The target is an ArnR1-like winged helix-turn-helix domain-containing protein from Flavobacterium dankookense.

Target sequence: MMIKQYIVYIIQMFNFKLKEMNYKIIILKIFKENQTLGVHKLDRLFHDVVDFSISWVPILQEMREENLVKKNGYEITKKGIEYLQKNSN

Starting minibinder sequence: MTYTLTNNNPSDLVYVSVAASEEEEESLKIKLFRIKPGASAIVRLRKDGIASESDSDEPIEVDIPAKDSFYARAKDDDGNDVTITITQ

Predicted starting complex, target first:
Amino acid sequence: MMIKQYIVYIIQMFNFKLKEMNYKIIILKIFKENQTLGVHKLDRLFHDVVDFSISWVPILQEMREENLVKKNGYEITKKGIEYLQKNSN
Amino acid sequence: MTYTLTNNNPSDLVYVSVAASEEEEESLKIKLFRIKPGASAIVRLRKDGIASESDSDEPIEVDIPAKDSFYARAKDDDGNDVTITITQ
């Protein structure tokens, strides 16, 4: 039945969005908990809790575009703090 | 241009970042990879940024959109700077 395939697609898209949100939350926590970051330190801290097959690079680029973090460096914005508060509970 | 990055440590992984420049690293135009003990990775400089062929049985190959040089940083598991051998 075609309805079951549509429902599966919706569930898969929802789960994908939840996974992406979860990675953004992890990155925001790392930014908030660390005064200094760099490419290697972020990579290490992210992959302490996330599988090595998942790249944070495109996710952080998207977060910069969404103004959850500053366009340069490794600094969380006010919007990023609000995002973290709204989506951590 | 093609460069070989060799981890001469017999027991430890080396974590490497490469980019066309320090400014490109800051913009997150980077490649991140690990080099196993005693192993090598190949960095290819291609102005157009198109990757050359890769083979699953070969060393890690990365393409960087750079002309003559690239920016690389190498760290161990503890985050300390480490020396790697770069040959052409």

All structures and binding outcomes here are computational predictions, not measurements.

Problem, trial 1: Does p.Glu25Leu + p.Leu32Val + p.Lys75Thr disrupt the binder's predicted association with the target?

Solution: Yes, association is disrupted. In the starting binder, Glu25 rests on target Val39, Lys75 on target His40, and strand residue Leu32 on target Val39, Asp43 and Trp56. The variant has no reliable pose. Shorter side chains at 32 and 75 may fail to reach their partners.

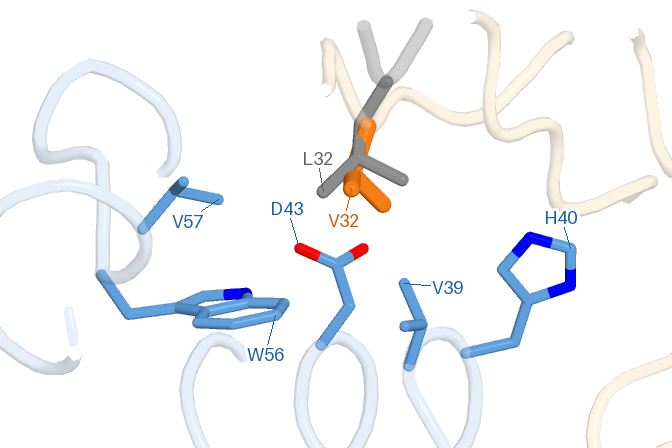
The binder's p.Leu32Val swap near target Val39, His40 and Trp56, with the old side chain gray, the new one orange and target residues blue. In every panel, a dashed line is a polar contact in that particular model; some don't hold up in repeat predictions, and the text doesn't count them.

Problem, trial 2: In which direction does p.Ser27Leu + p.Gly79Asp push predicted binding?

Solution: Upward, and both swaps are kept. Binder helix residue 27, which only grazed target Gln61 and Arg64, now makes a backbone hydrogen bond to Gln61. Loop residue Asp79 sits loosely beside target His40, Lys41 and Arg44, where negative charge plausibly helps. Binder Ser17 and Arg73 also gain contacts with target His40, and binder Asp77 with target Arg44, while Glu25 loosens.

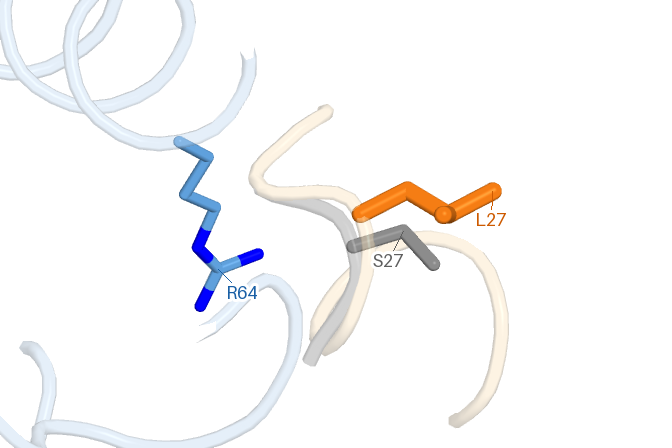
The binder's p.Ser27Leu swap near target Arg64.

Problem, trial 3: Gain, loss or no change in predicted binding from p.Ser17His + p.Leu28Gln + p.Asp79Gln?

Solution: A large loss. In the best design so far, Ser17 hydrogen-bonds to target His40, Asp79 lies near it, and loop residue Leu28 nestles against target Leu60, Gln61 and Arg64. The variant cannot be placed with confidence. Polar glutamine may suit Leu28's site poorly, or histidine may crowd position 17.

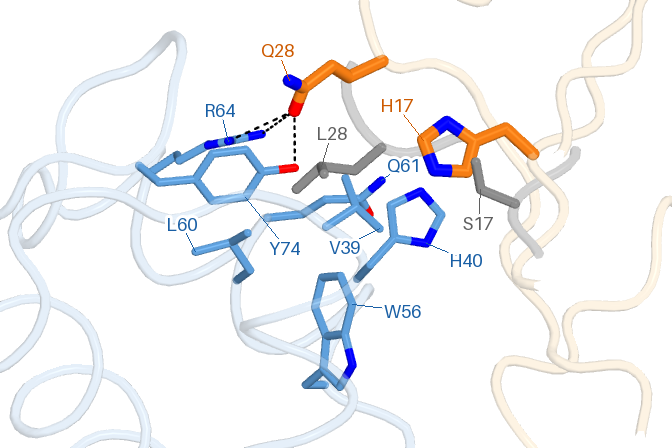
The binder's p.Leu28Gln and p.Ser17His swaps near target His40, Leu60, Gln61 and Arg64.

Problem, trial 4: Is the p.Glu25Met + p.Leu32Phe + p.Asp77Glu variant predicted to be the better binder here?

Solution: No, predicted far worse. Binder Glu25 only brushed target Val39, and Asp77 made a backbone hydrogen bond to target Arg44. No dependable pose remains. Phenylalanine keeps position 32 hydrophobic, but its ring may not fit beside target Val39 and Trp56.

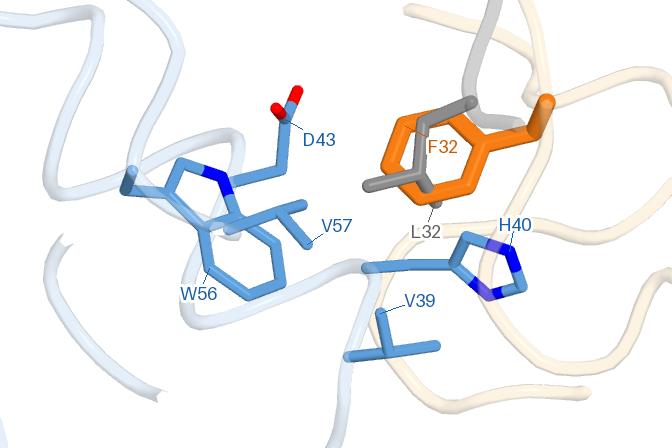
The binder's p.Leu32Phe swap near target Val39, Asp43 and Trp56.

Problem, trial 5: Does p.Tyr15Val + p.Leu32Tyr disrupt the predicted association?

Solution: Yes, severely. Binder strand residue Tyr15 lay against target Arg44, which the small valine may not reach. The variant's placement is uncertain, and a second failure with a ring at binder position 32 suggests limited room there, though neither ring is tested alone.

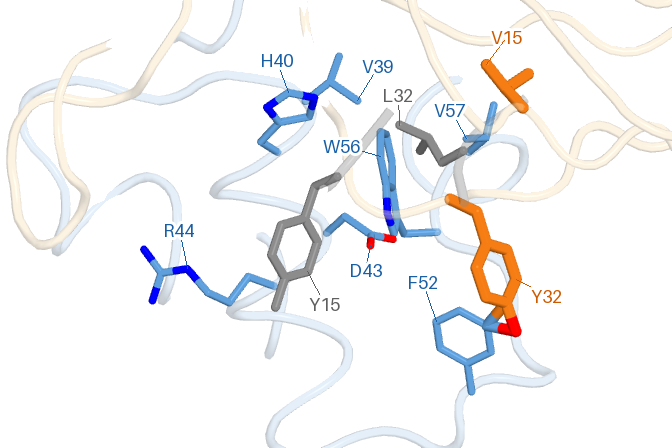
The binder's p.Leu32Tyr and p.Tyr15Val swaps near target Val39, Asp43, Arg44 and Trp56.

Problem, trial 6: In which direction does p.Lys29Leu + p.Asp79Ala push predicted binding?

Solution: Downward. Binder loop position 29 skims target Gln61 with either side chain, but Ala79 loses even aspartate's light touch on target His40, Lys41 and Arg44. Several contacts gained in trial 2 vanish, although binder Glu25 returns to target Val39. A polar group at 79 may help seat the binder.

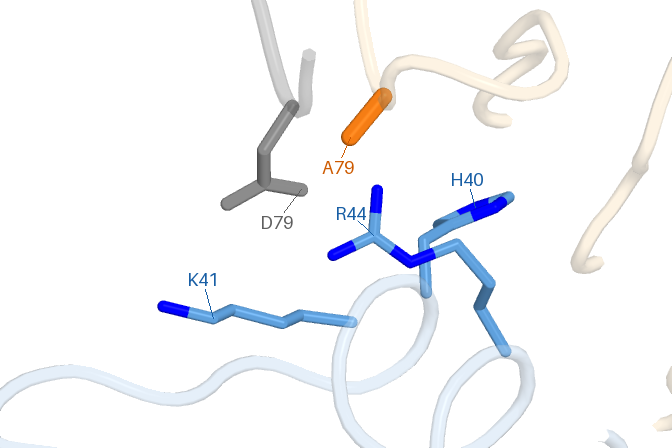
The binder's p.Asp79Ala swap near target His40, Lys41 and Arg44.

Problem, trial 7: Gain, loss or no change in predicted binding from p.Glu26Lys + p.Ala51Lys + p.Ser54Lys?

Solution: Gain, and all three swaps carry forward. Binder helix residue 26 keeps its backbone hydrogen bond to target Arg64, while loop positions 51 and 54 make no lasting target contact before or after. The contacts do not explain the improvement.

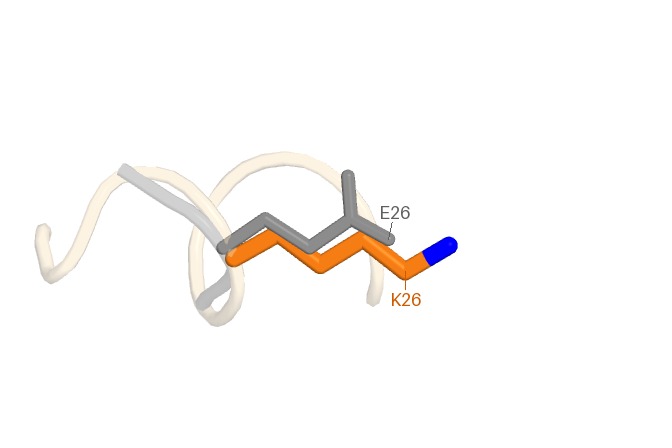
The binder's p.Glu26Lys swap, with no target residue close enough to be drawn.

Problem, trial 8: Is the p.Ser17Met + p.Lys26Asp + p.Ile30Leu variant predicted to be the better binder here?

Solution: No, predicted far worse, with no trustworthy pose. Binder Ser17 hydrogen-bonded to target His40, Lys26 held target Arg64 through a backbone bond, and loop residue Ile30 lay on target Val39 and Val57. Methionine lacks serine's hydroxyl, and leucine branches differently from isoleucine, so either could spoil the fit.

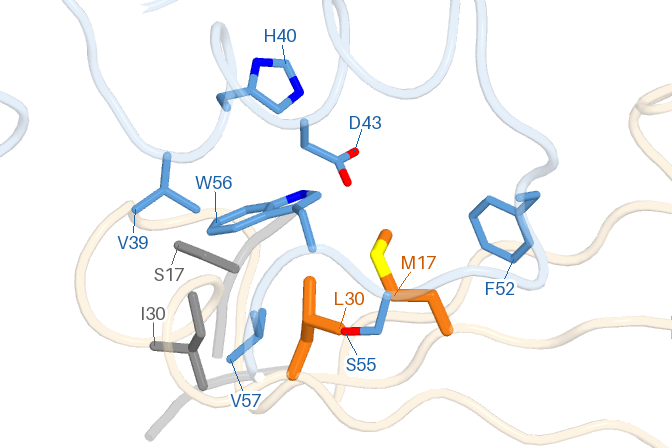
The binder's p.Ile30Leu and p.Ser17Met swaps near target Val39, His40 and Val57.

Problem, trial 9: Does p.Lys47Glu + p.Arg73Thr disrupt the predicted association?

Solution: No, association is promoted, and both swaps are kept. Binder loop position 47 stays clear of the target. On a binder strand, Thr73 retains arginine's backbone bond to target His40 and replaces packing with a second hydrogen bond, probably through its hydroxyl. Binder Ser17 lets go of that histidine, while Asp79 forms a salt bridge with target Arg44.

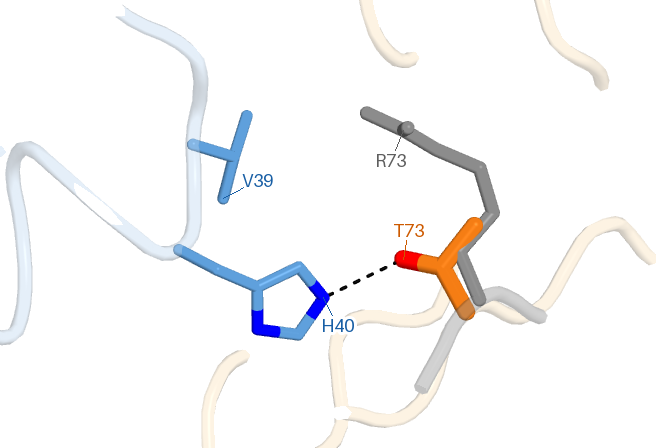
The binder's p.Arg73Thr swap near target Val39 and His40.

Problem, trial 10: In which direction does p.Tyr15Asn + p.Leu28Glu push predicted binding?

Solution: Sharply downward. Binder position 15 goes from grazing target His40 to making a backbone bond with it. Glu28 gains a salt bridge to target Arg64 and contacts with target Tyr74, but abandons leucine's hold on target Leu60 and Gln61. Binder Glu25 and Leu32 also leave target Val39, and Lys26 loses its bond. The new polar contacts apparently cannot replace the lost packing.

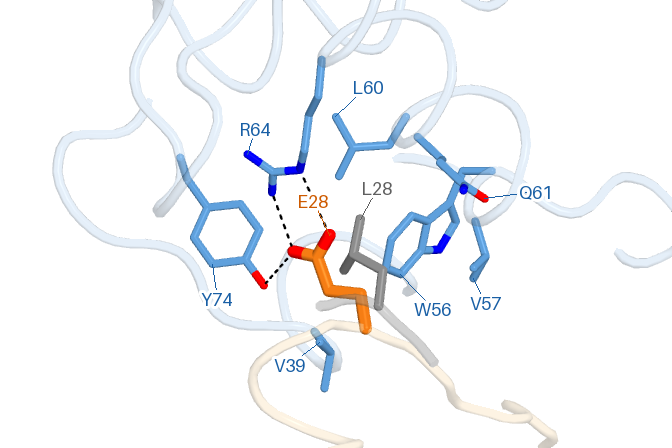
The binder's p.Leu28Glu swap near target Leu60, Gln61, Arg64 and Tyr74.

Problem, trial 11: Gain, loss or no change in predicted binding from p.Val16Thr + p.Leu28Val?

Solution: A large loss, leaving the pose unresolved. Binder strand residue Val16 had hardly any contact with target His40, so suspicion falls on position 28. Valine is hydrophobic but may be too short to span target Leu60, Gln61 and Arg64.

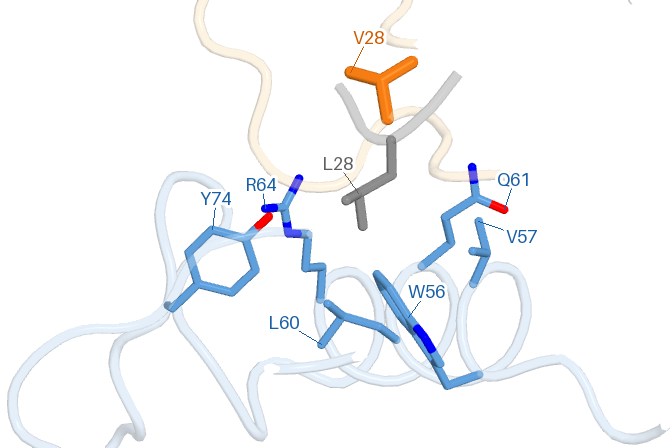
The binder's p.Leu28Val swap, laid onto the earlier design's pose, near target Leu60, Gln61 and Arg64.

Problem, trial 12: Is the p.Arg34Ile + p.Asp79Gln variant predicted to be the better binder here?

Solution: No, predicted comparable, so neither swap is kept. Binder strand residue Arg34 leaned on target Phe52, which isoleucine scarcely reaches. Gln79 trades the salt bridge to target Arg44 for packing on target His40 and Lys41 and a hydrogen bond to the Lys41 backbone. Binder Asp77 gains a backbone bond to Arg44. Gains and losses may cancel.

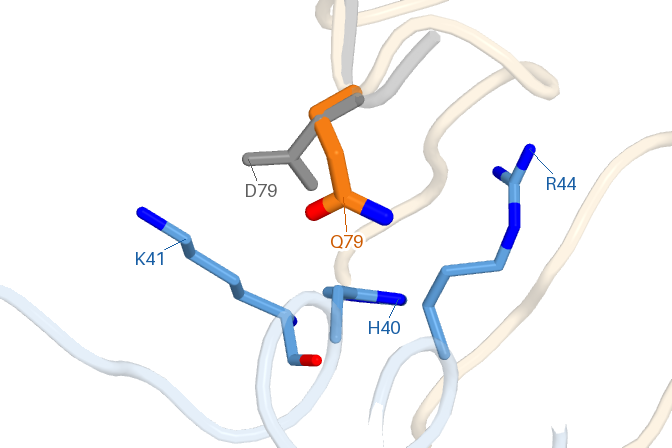
The binder's p.Asp79Gln swap near target His40, Lys41 and Arg44.

Problem, trial 13: Does p.Ser17Val + p.Glu25Leu disrupt the predicted association?

Solution: Yes, association is disrupted. Binder Val17 presses on target Val39 and His40, which serine was only brushing, and Leu25 rests on Val39 as glutamate did. Binder Asp77 gains a backbone bond to target Arg44, but Asp79 loses its packing and salt bridge there. Extra bulk at 17 may shift the binder unfavorably.

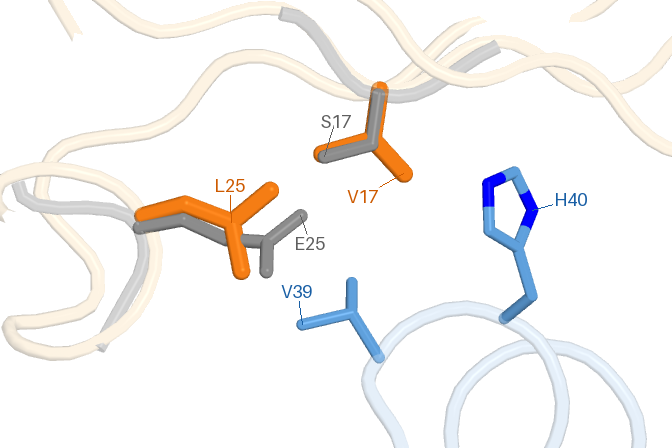
The binder's p.Ser17Val and p.Glu25Leu swaps near target Val39 and His40.

Problem, trial 14: In which direction does p.Tyr15Phe + p.Leu28Val + p.Ala74Arg push predicted binding?

Solution: Steeply downward, and no convincing pose emerges. Binder strand residues Tyr15 and Ala74 only skimmed target His40. Valine at binder position 28 has now failed in two different combinations, strengthening the inference that leucine's reach toward target Leu60 matters.

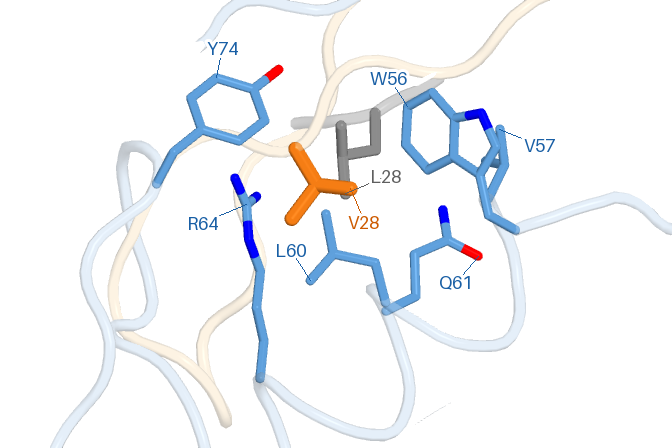
The binder's p.Leu28Val swap, overlaid on the earlier design's pose, near target Leu60, Gln61 and Arg64.

Problem, trial 15: Gain, loss or no change in predicted binding from p.Lys26Arg + p.Leu28Tyr + p.Leu32Gln?

Solution: A large loss, with no reliable placement. Binder position 26 keeps its charge, but both interface leucines go. Tyr28 may be too bulky beside target Leu60, and Gln32 too polar against target Val39 and Trp56.

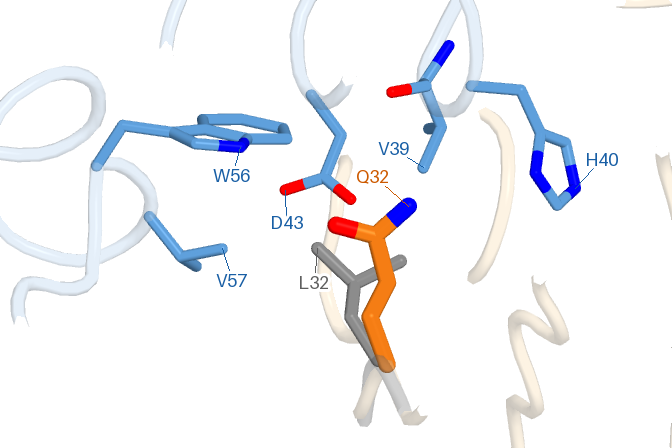
The binder's p.Leu32Gln swap, laid onto the earlier design's pose, near target Val39, Asp43 and Trp56.

Problem, trial 16: Is the p.Lys29His + p.Asp79Gln + p.Ile84Leu variant predicted to be the better binder here?

Solution: Yes, predicted better, and all three swaps are kept. Binder His29 now brushes target Gln61, while loop position 84 stays off the interface. Gln79 lies against target His40 and hydrogen-bonds to the backbone of His40 and Lys41. Binder Asp77 takes over the salt bridge to target Arg44, though Leu32 slips off target Val39 and Asp43. Gln79 also appears in trials 3 and 12 without a gain, so it cannot take sole credit.

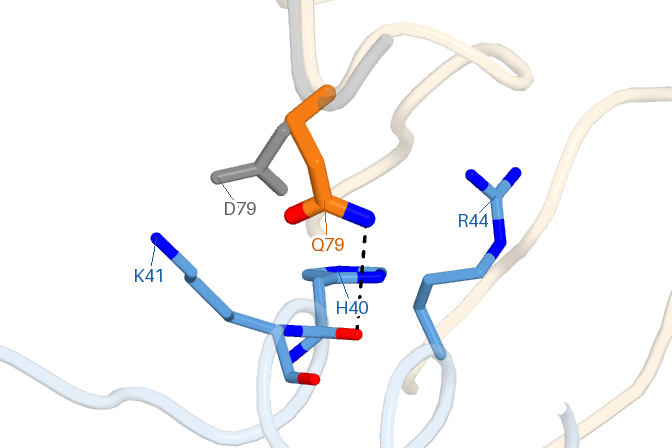
The binder's p.Asp79Gln swap beside target His40, Lys41 and Arg44.

The best design overall comes from trial 16 and builds on trials 2, 7 and 9. It has a confidently modelled interface and is predicted to bind far better than the start.

Final sequence: MTYTLTNNNPSDLVYVSVAASEEEEKLLHIKLFRIKPGASAIVRLREDGIKSEKDSDEPIEVDIPAKDSFYATAKDDDQNDVTLTITQ

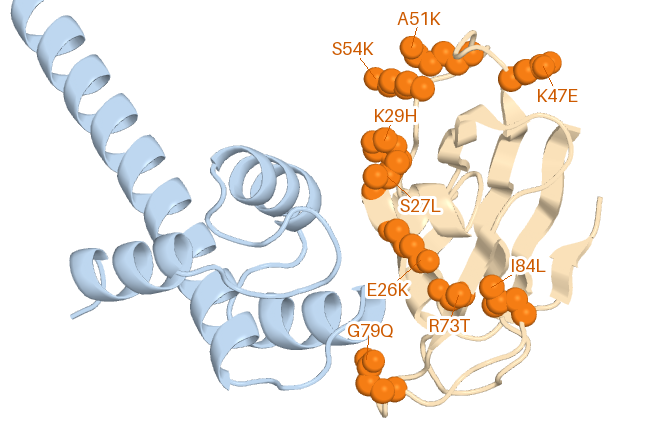
The whole final complex, with the target pale blue, the binder pale orange and side chains that differ from the start as orange spheres.

The predictions favor a binder with well-fitted hydrophobic side chains: Leu28 against target Trp56, Leu60, Gln61 and Arg64, Ile30 against target Val39 and Val57, and Leu32 against target Trp56. Binder Glu25 on target Val39, Arg34 on target Phe52 and the backbone bond from position 26 to target Arg64 support this patch.

Around target His40, Lys41 and Arg44, the predictions favor polar partners: binder Thr73 for hydrogen bonding, Lys75 for packing, Gln79 for reaching the target backbone, and an aspartate at 77 or 79 for a salt bridge to Arg44.

They disfavor shorter, aromatic or polar replacements for binder Leu28 and Leu32, anything larger than serine at 17, and alanine at 79. Because every trial combines swaps, these preferences for individual positions remain inferences.